The target is a thermonuclease family protein from Paracoccus.

Target sequence: MPTEVAAPATPSRFDFAGQVTRVVDGDTFWINGQRSRVRVWGLDAPEIGNAGGSTATAQLAGLVSGHSVQCRMRDVDRYGRIVGQCWLPDGRDIAATMMISSGTAREYCRFSGNYYGTC

Starting nanobody, numbered sequentially along the chain: QVQLVESGGGLVQAGGSLRLSCAASGFTLSRGLNYWYRQAPGKEREWVAAIMPGEVWTRYADSVKGRFTISRDNAKNTVYLQMNSLKPEDTAVYYCNVWIPTSGGLLDSYWGQGTQVTVSA

Co-folded model of the target and the binder:
């Protein structure tokens, strides 16, 4: 693959963490006991019901379901919902991993400012 | 023991300005995600503005962009909402809200008691 996705280091501090219990679509999931869903920062996946949406959803589910993730609060979306940058237990950034493994999920360049280097 | 206390509400004519304050105790506000919400009678509570933890980035609901400004004074542990060009539809109880990391790994949410803003025509 000619384009590299930046692999940012795991931060020294996280804002929240927990086990993923439900994946909503290719960039959104729930953590057990958390009263707000988490939108994955910097990731733009097709919505469920659009072309590539069910594939992106399955890819995220395969990546995160049942695992503990650790997250930083990075942003708030246009509806006031929490947008988090999240890491798997092995240290992989979830957004970056989705960009590498997916044919449909891409960096959300308007909001990431080319953080992952793919814009 | 986290407590949030809003102040600065009142009656103001349309086109006027108010500054709301949210003073916090029991938590360092810059470590949390700080929000302002509002609720008009008979309506659902709606998000107004947010200021990010540790950062100076701010976000606004479309209905208030260009008129309202959220800010934080870390030395005073206080979040502000500067409201300019007020309209009667801005009439609501305004609430301070914060999402805080906990030792259990989840985010907890705390609310103030609210402060009334009334904008007369």
């Amino acid at each position: 693959m000619p384009t590299e996705v930046a692999a940012p280091a795991t931060p020294s501090r996280f804002d929240f963490a927990g086990q993923v219990t439900r994946v909503v679509d290719g960039d959104t999931f729930w953590i057990n006991g958390q009263r707000s869903r988490v939108r994955v920062w910097g990731l733009d996946a097709p919505e469920i019901g659009n072309a590539g949406g069910s594939t992106a959803t399955a890819q995220l589910a395969g990546l995160v379901s049942g695992h503990s993730v650790q997250c930083r609060m990075r942003d708030v979306d246009r509806y006031g919902r929490i947008v988090g940058q999240c890491w798997l237990p092995d240290g992989r950034d979830i957004a970056a991993t989705m960009m590498i493994s997916s044919g449909t999920a891409r960096e959300y360049c308007r909001f990431s400012g080319n953080y992952y280097g793919t814009c | 023991q986290v407590q949030l206390v809003e102040s600065g509400g009142g009656l103001v004519q349309a086109g006027g300005s108010l500054r709301l304050s949210c003073a916090a105790s029991g938590f360092t506000l810059s470590r949390g995600l700080n929000y302002w919400y509002r609720q008009a009678p008979g309506k659902e509570r709606e998000w107004v503005a947010a200021i990010m933890p540790g950062e100076v980035w701010t976000r606004y609901a479309d209905s208030v962009k260009g008129r309202f400004t959220i800010s934080r004074d870390n030395a005073k542990n206080t979040v502000y909402l500067q409201m300019n060009s007020l309209k009667p539809e801005d009439t609501a109880v305004y609430y301070c809200n914060v999402w805080i990391p906990t030792s259990g790994g989840l985010l907890d949410s705390y609310w103030g008691q609210g402060t009334q803003v009334t904008v007369s025509a």

All structures and effects described here come from computation, and none has been measured in an experiment.

## Round 1: Position 109

Ser109Glu, in the binder's CDR3, is predicted to boost binding. Serine has no lasting contact with the target, whereas the longer glutamate just reaches target Arg35, and binder Trp99 now rests against the same arginine. The glutamate's contact is marginal, but attraction between opposite charges plausibly explains the gain. This variant becomes the working design.

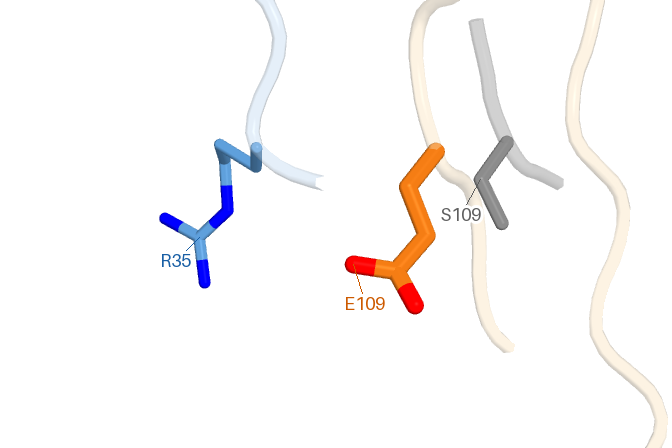
Ser109Glu beside target Arg35, with the old side chain in gray, the new one in orange and the target in blue. Here and below, any dashes link polar atoms that lie close in one sampled model; the description keeps to bonds found in a majority of the models.

## Round 2: Positions 52 and 57

A boost in binding is predicted for Met52Leu/Trp57Lys, in CDR2. Methionine lies against target Met73, Arg74 and Asp75, while leucine covers Asp75 and Val76 on the same strand. Lysine replaces a tryptophan that has no stable partner and donates a hydrogen bond to the backbone of target Arg74. Its charge may also suit the nearby Asp75. Either swap could be responsible, and both are carried forward.

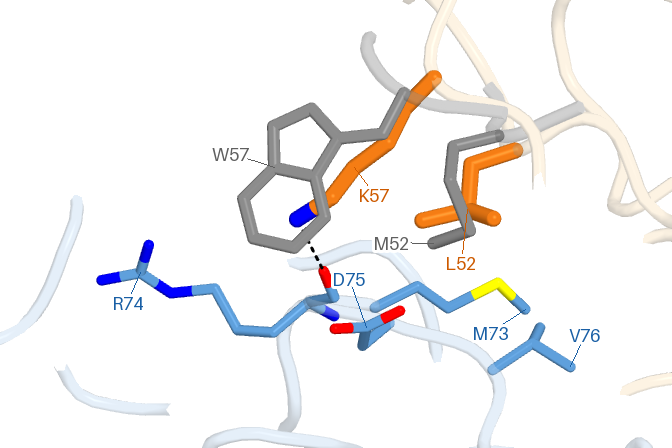
Met52Leu/Trp57Lys with target Met73, Arg74, Asp75 and Val76.

## Round 3: Positions 35, 50 and 99

Tyr35Asn/Ala50Ile/Trp99Tyr alters all three CDRs and is predicted to diminish binding sharply. In the working design, binder Tyr35 and Ala50 meet target Val76, the tyrosine hydrogen-bonds to the backbone of target Gly80, and the tryptophan covers target Gln34 to Ser36. The variant cannot be placed reliably on the target. Lost aromatic surface or crowding by isoleucine may be the cause, and the swaps are discarded.

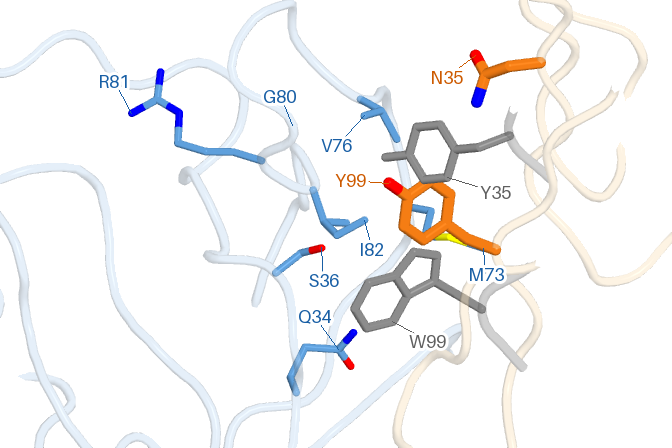
Trp99Tyr and Tyr35Asn among target residues including Gln34, Ser36, Val76 and Gly80.

## Round 4: Positions 59, 105 and 109

Together, Arg59Tyr/Gly105Tyr/Glu109Tyr are predicted to diminish binding. In CDR2, a salt bridge to target Asp75 gives way to a hydrogen bond. In CDR3, the new rings lean on target Phe16, Ala17 and Arg35, but binder Lys57 and Leu106 lose their hydrogen bonds to the target backbone. The added packing apparently fails to repay the polar losses, so the working design stands.

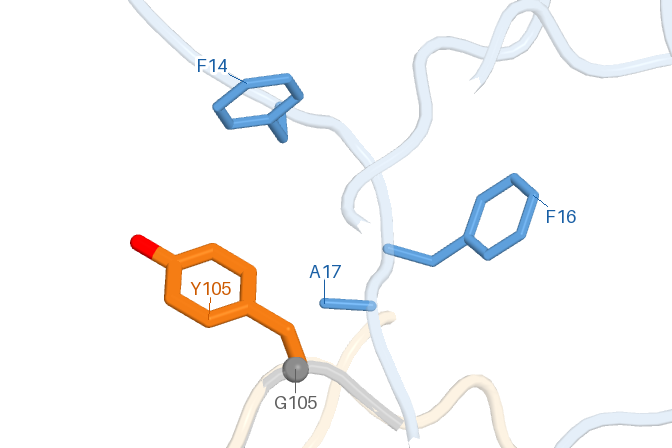
Gly105Tyr with target Phe14, Phe16 and Ala17.

## Round 5: Positions 104 and 107

With Gly104Phe/Leu107Trp in CDR3, predicted binding diminishes greatly. Before the swaps, the glycine only grazes target Ala17, while the leucine nestles among target Phe16, Gln34 and Met73. No dependable model of the new complex emerges. Tryptophan may be too large for the leucine's niche, or the loop may need glycine's flexibility. Neither swap is kept.

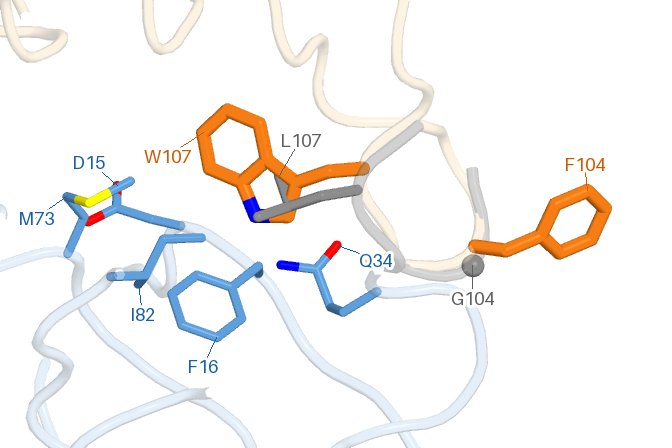
Gly104Phe/Leu107Trp with target Asp15, Phe16, Gln34, Met73 and Ile82.

## Round 6: Positions 57, 106 and 107

Lys57Thr/Leu106Val/Leu107Tyr is predicted to diminish binding severely and is set aside. The variant's placement is uncertain, so only the old contacts offer clues. Threonine is probably too short to copy lysine's bond to target Arg74, and valine trims a side chain that meets target Asn32. As in round 5, an aromatic ring replaces the leucine facing target Phe16 and Met73, a suggestive pattern that neither round isolates.

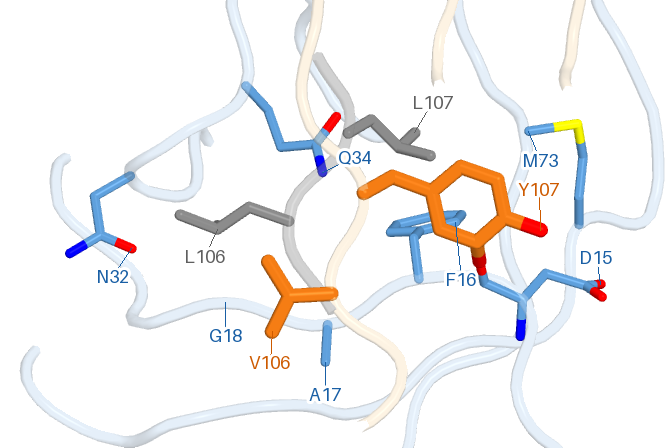
Leu106Val and Leu107Tyr near target residues including Phe16, Ala17, Asn32 and Met73.

## Round 7: Positions 57, 99 and 105

Binding is predicted to diminish with Lys57Asn/Trp99Tyr/Gly105Phe. Asparagine loses the hydrogen bond to target Arg74, and tyrosine only brushes target Arg35 and Ser36, which the larger tryptophan covers. Phenylalanine adds packing against target Phe16 and Ala17, but binder Leu106 loses its backbone bond to that alanine. The same loss accompanies Tyr105 in round 4, suggesting that a ring here disturbs the neighboring backbone. The working design is unchanged.

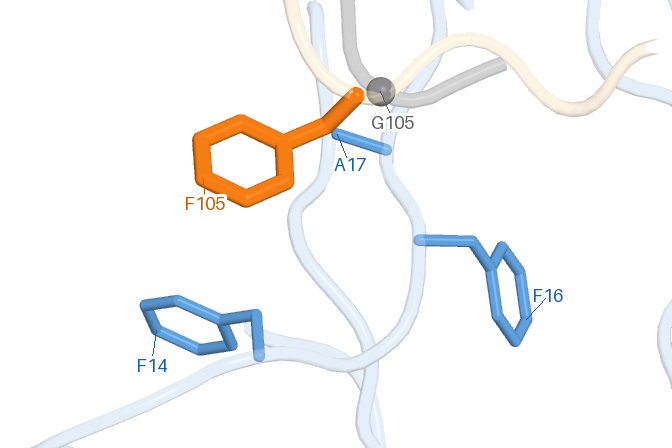
Gly105Phe with target Phe14, Phe16 and Ala17.

## Round 8: Position 108

Asp108Asn, in CDR3, leaves predicted binding essentially unchanged. Neither residue holds a contact with the target, which probably explains why removing the charge matters so little. Aspartate stays.

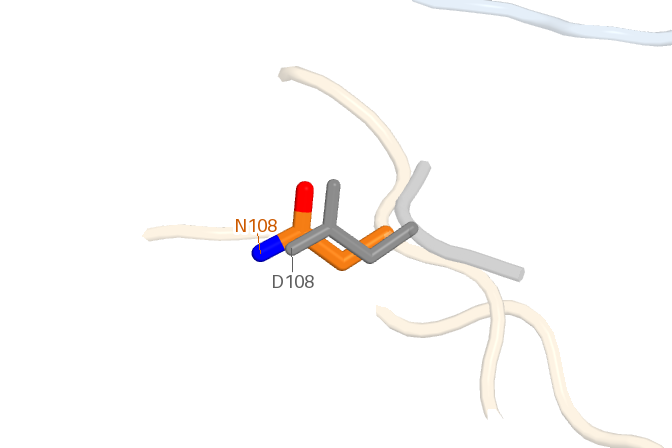
Asp108Asn, with no target residue near enough to be drawn.

## Round 9: Positions 35 and 104

The pair Tyr35Trp/Gly104Tyr is predicted to diminish binding steeply and is rejected. Tryptophan is bulkier than the CDR1 tyrosine that fits against target Val76 and Gly80, and it lacks the hydroxyl suited to bonding with the backbone there. The second swap puts a ring in place of a flexible CDR3 glycine. Either could spoil the fit, but the modelled complex is too uncertain to show how.

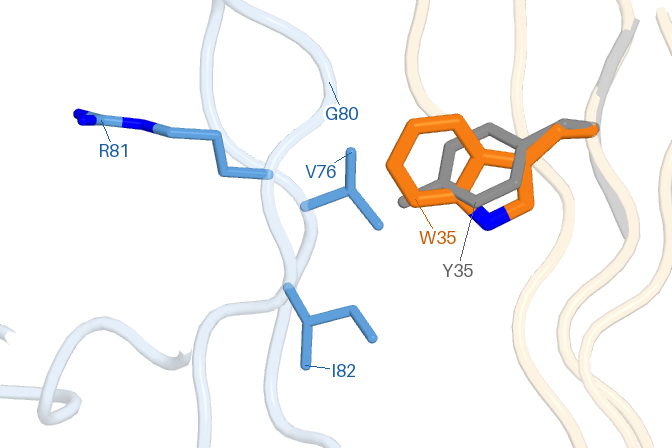
Tyr35Trp laid onto the earlier design's pose, with target Val76, Gly80, Arg81 and Ile82.

## Round 10: Position 106

On its own, Leu106Ile is predicted to boost binding. This CDR3 residue keeps its backbone hydrogen bond with target Ala17 while its packing moves from target Asn32 to Gly33. Next door, the backbone of binder Leu107 regains a hydrogen bond to target Gln34, absent since round 2. The isomers are equal in size, so branching nearer the backbone probably seats the loop better. Ile106 joins the working design.

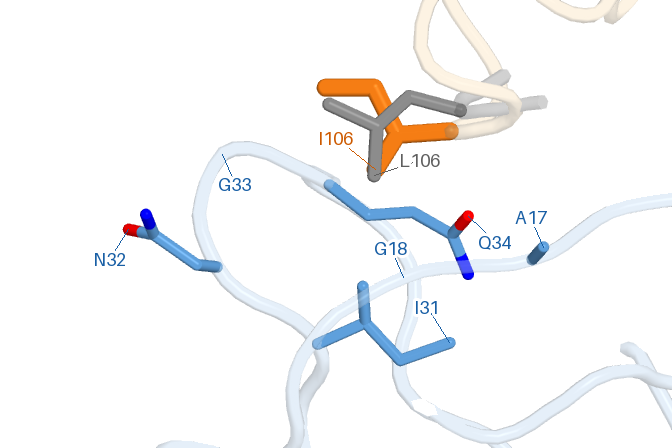
Leu106Ile with target Ala17, Gly18 and Ile31 through Gln34.

## Round 11: Position 106 again

Ile106Trp greatly diminishes predicted binding. The backbone bond to target Ala17 and the packing against target Gly33 both disappear, leaving only glancing contacts. The indole seems too large to fit while the two backbones stay paired, an example of how a side chain can cost a main-chain interaction. Isoleucine is retained.

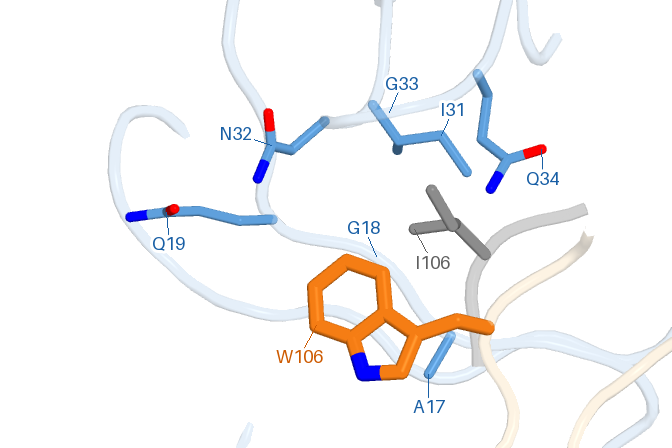
Ile106Trp with target Ala17 through Gln19 and Ile31 through Gln34.

## Round 12: Position 57

Reversing a CDR2 charge with Lys57Glu is predicted to diminish binding strongly. Glutamate forms a salt bridge with target Arg74 in place of lysine's bond to that residue's backbone, and the binder shifts. Binder Leu33 leaves target Val76 and Ile82, and binder Tyr35 trades its bond to target Gly80 for others. The new ion pair apparently comes at the expense of the central fit, perhaps aggravated by repulsion from target Asp75. Lysine stays.

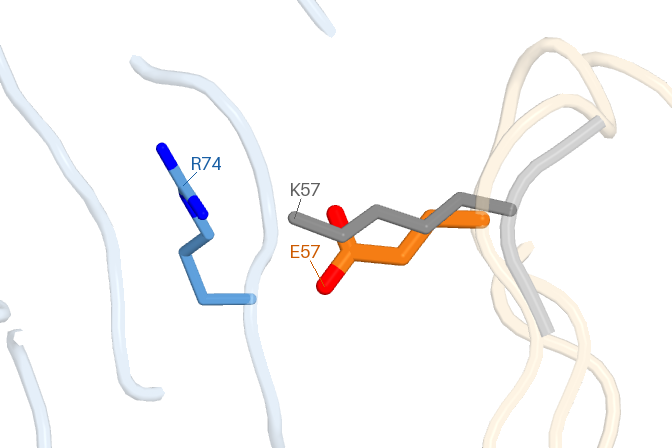
Lys57Glu with target Arg74, the old binder laid onto the new pose.

## Round 13: Position 33

No appreciable change in binding is predicted for Leu33Val, in CDR1. The shorter valine still meets target Met73 and Ile82 but no longer reaches Val76, so that particular contact appears dispensable. The working design keeps leucine.

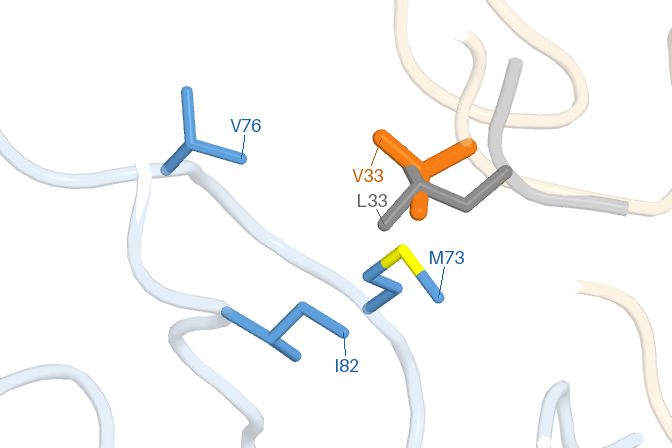
Leu33Val with target Met73, Val76 and Ile82.

## Round 14: Positions 33, 35 and 105

Leu33Phe/Tyr35His/Gly105Val is predicted to diminish binding by a wide margin. Phenylalanine keeps target Met73 but exchanges Val76 and Ile82 for Asp15, and the shorter histidine misses the hydrogen bond to target Gly80. Valine preserves the backbone bond to target Ala17. CDR2 also loses contacts with target Met73 and Arg74, which suggests that reshaping CDR1 unsettles its neighbors, although the valine may contribute. All three swaps are dropped.

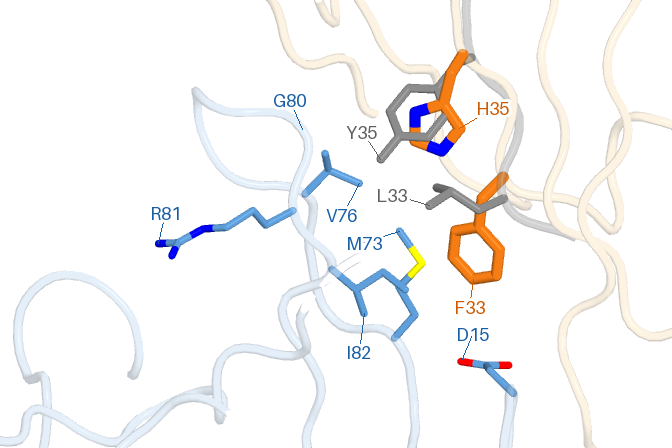
Leu33Phe and Tyr35His with target residues including Asp15, Met73, Val76 and Gly80.

## Round 15: Positions 101, 105 and 109

Predicted binding diminishes sharply with Pro101Asp/Gly105Ile/Glu109Pro, all in CDR3. Aspartate brings a like charge near target Asp15, and proline removes the salt bridge that binder Glu109 by now makes with target Arg35. Binder residues 105 to 107 also lose their backbone hydrogen bonds to target Ala17 and Gln34. Changing glycine and proline positions probably reshapes the loop, and the variant is not adopted.

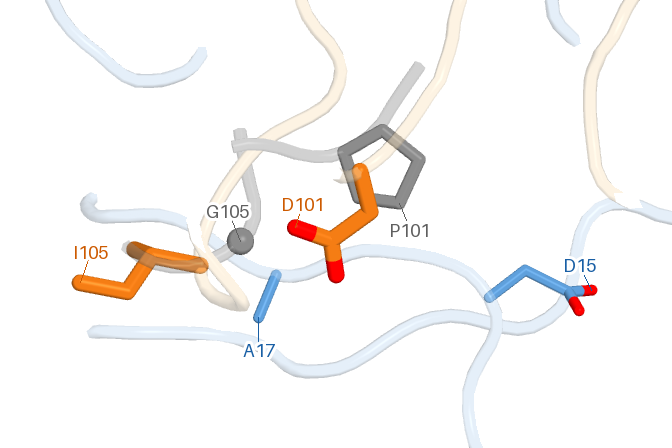
Gly105Ile and Pro101Asp with target Asp15 and Ala17.

## Round 16: Positions 34, 54 and 56

Asn34Met/Gly54Arg/Val56Gly is predicted to boost binding. Where glycine has no partner, the CDR2 arginine forms a salt bridge with target Asp15 and lies along target Arg72, despite their like charges. Binder residues 34 in CDR1 and 56 in CDR2 make no lasting target contact before or after, while binder Ile106 gains packing against target Ile31. The salt bridge is the most visible explanation, but the other swaps could help by shaping the loops. All three are carried forward.

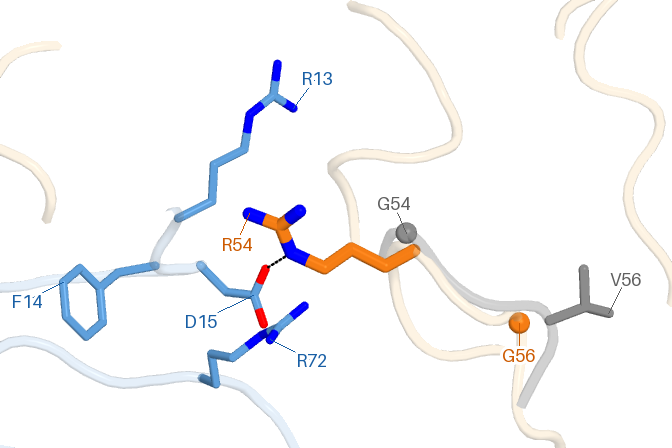
Gly54Arg and Val56Gly with target Arg13, Phe14, Asp15 and Arg72.

## Round 17: Positions 99, 106 and 107

The CDR3 swaps Trp99Phe/Ile106Tyr/Leu107Ser are predicted to diminish binding heavily. Phenylalanine still lies against target Arg35, but tyrosine loses the backbone bond to target Ala17, as tryptophan does in round 11. Small, polar serine gives up leucine's packing against target Phe16, Gln34 and Met73. New hydrogen bonds from binder Tyr37 and Asn97 to target Arg35 evidently do not compensate, and the working design stands.

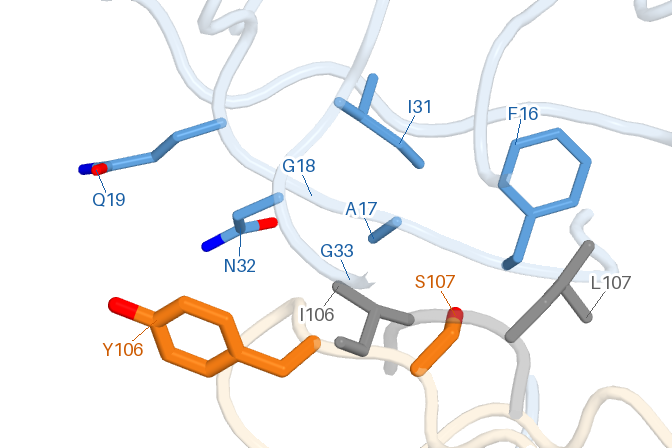
Ile106Tyr and Leu107Ser with target Phe16 through Gln19 and Ile31 through Gly33.

## Round 18: Positions 50, 53 and 99

With Ala50Leu/Pro53Met/Trp99Asn, binding is predicted to diminish greatly. In CDR2, leucine still touches target Val76, but methionine loses proline's contact with target Met73. In CDR3, asparagine lets go of target Arg35 and Ser36. The binder moves, finding hydrogen bonds to target Ser12 and Phe14 while its Tyr35 loses the bond to target Gly80. Crowding at position 50 and lost packing could both drive the shift, and the swaps are rejected.

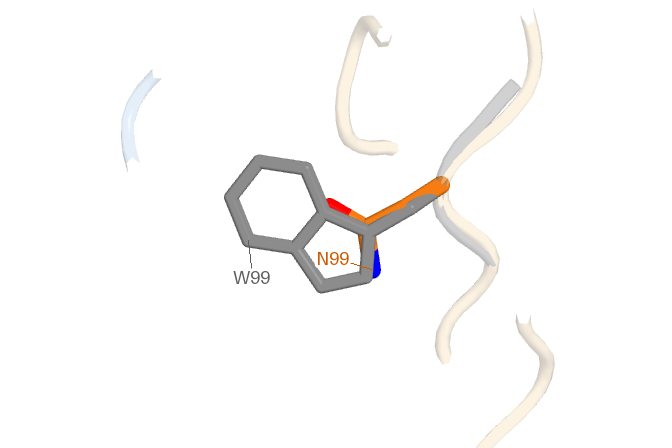
Trp99Asn with the old binder laid onto the new pose and no target residue near enough to be drawn.

## The resulting design

The best design is that of round 16, carrying Asn34Met/Met52Leu/Gly54Arg/Val56Gly/Trp57Lys/Leu106Ile/Ser109Glu. Its interface is modelled with confidence, and it is predicted to bind far better than the starting nanobody.

Final sequence: QVQLVESGGGLVQAGGSLRLSCAASGFTLSRGLMYWYRQAPGKEREWVAAILPREGKTRYADSVKGRFTISRDNAKNTVYLQMNSLKPEDTAVYYCNVWIPTSGGILDEYWGQGTQVTVSA

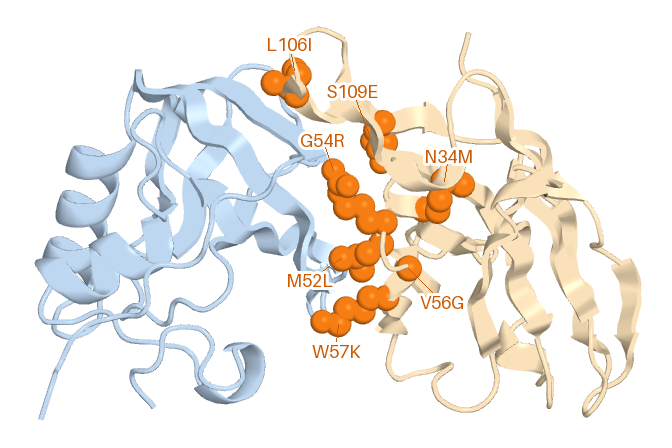
The final complex, with the target in pale blue, the binder in pale orange and the side chains that differ from the start as orange spheres.

## What this target wants

The predictions favor a closely fitted, largely nonpolar center over target Met73, Val76, Gly80 and Ile82. The binder supplies leucine or valine at 33, a hydrogen-bonding tyrosine at 35, framework Trp47, and compact Ala50, Leu52 and Pro53. Around this center, CDR2 favors positive side chains, with Lys57 and Arg59 pairing with target Asp75 and binder Arg54 with target Asp15. Acidic binder residues Glu55, Asp62 and Glu109 suit target Arg72, Arg78 and Arg35, respectively.

In CDR3, the models favor a broad tryptophan at 99, glycine at 105, isoleucine at 106 and leucine at 107, preserving backbone hydrogen bonds to target Ala17 and Gln34. The clearest things to avoid are tryptophan at 106 and glutamate at 57, each tested alone. Combined swaps also argue against aromatic rings across 104 to 107 and against replacing Tyr35 or Trp99. Overall, the predictions favor new contacts that leave the central packing and the backbone pairing intact.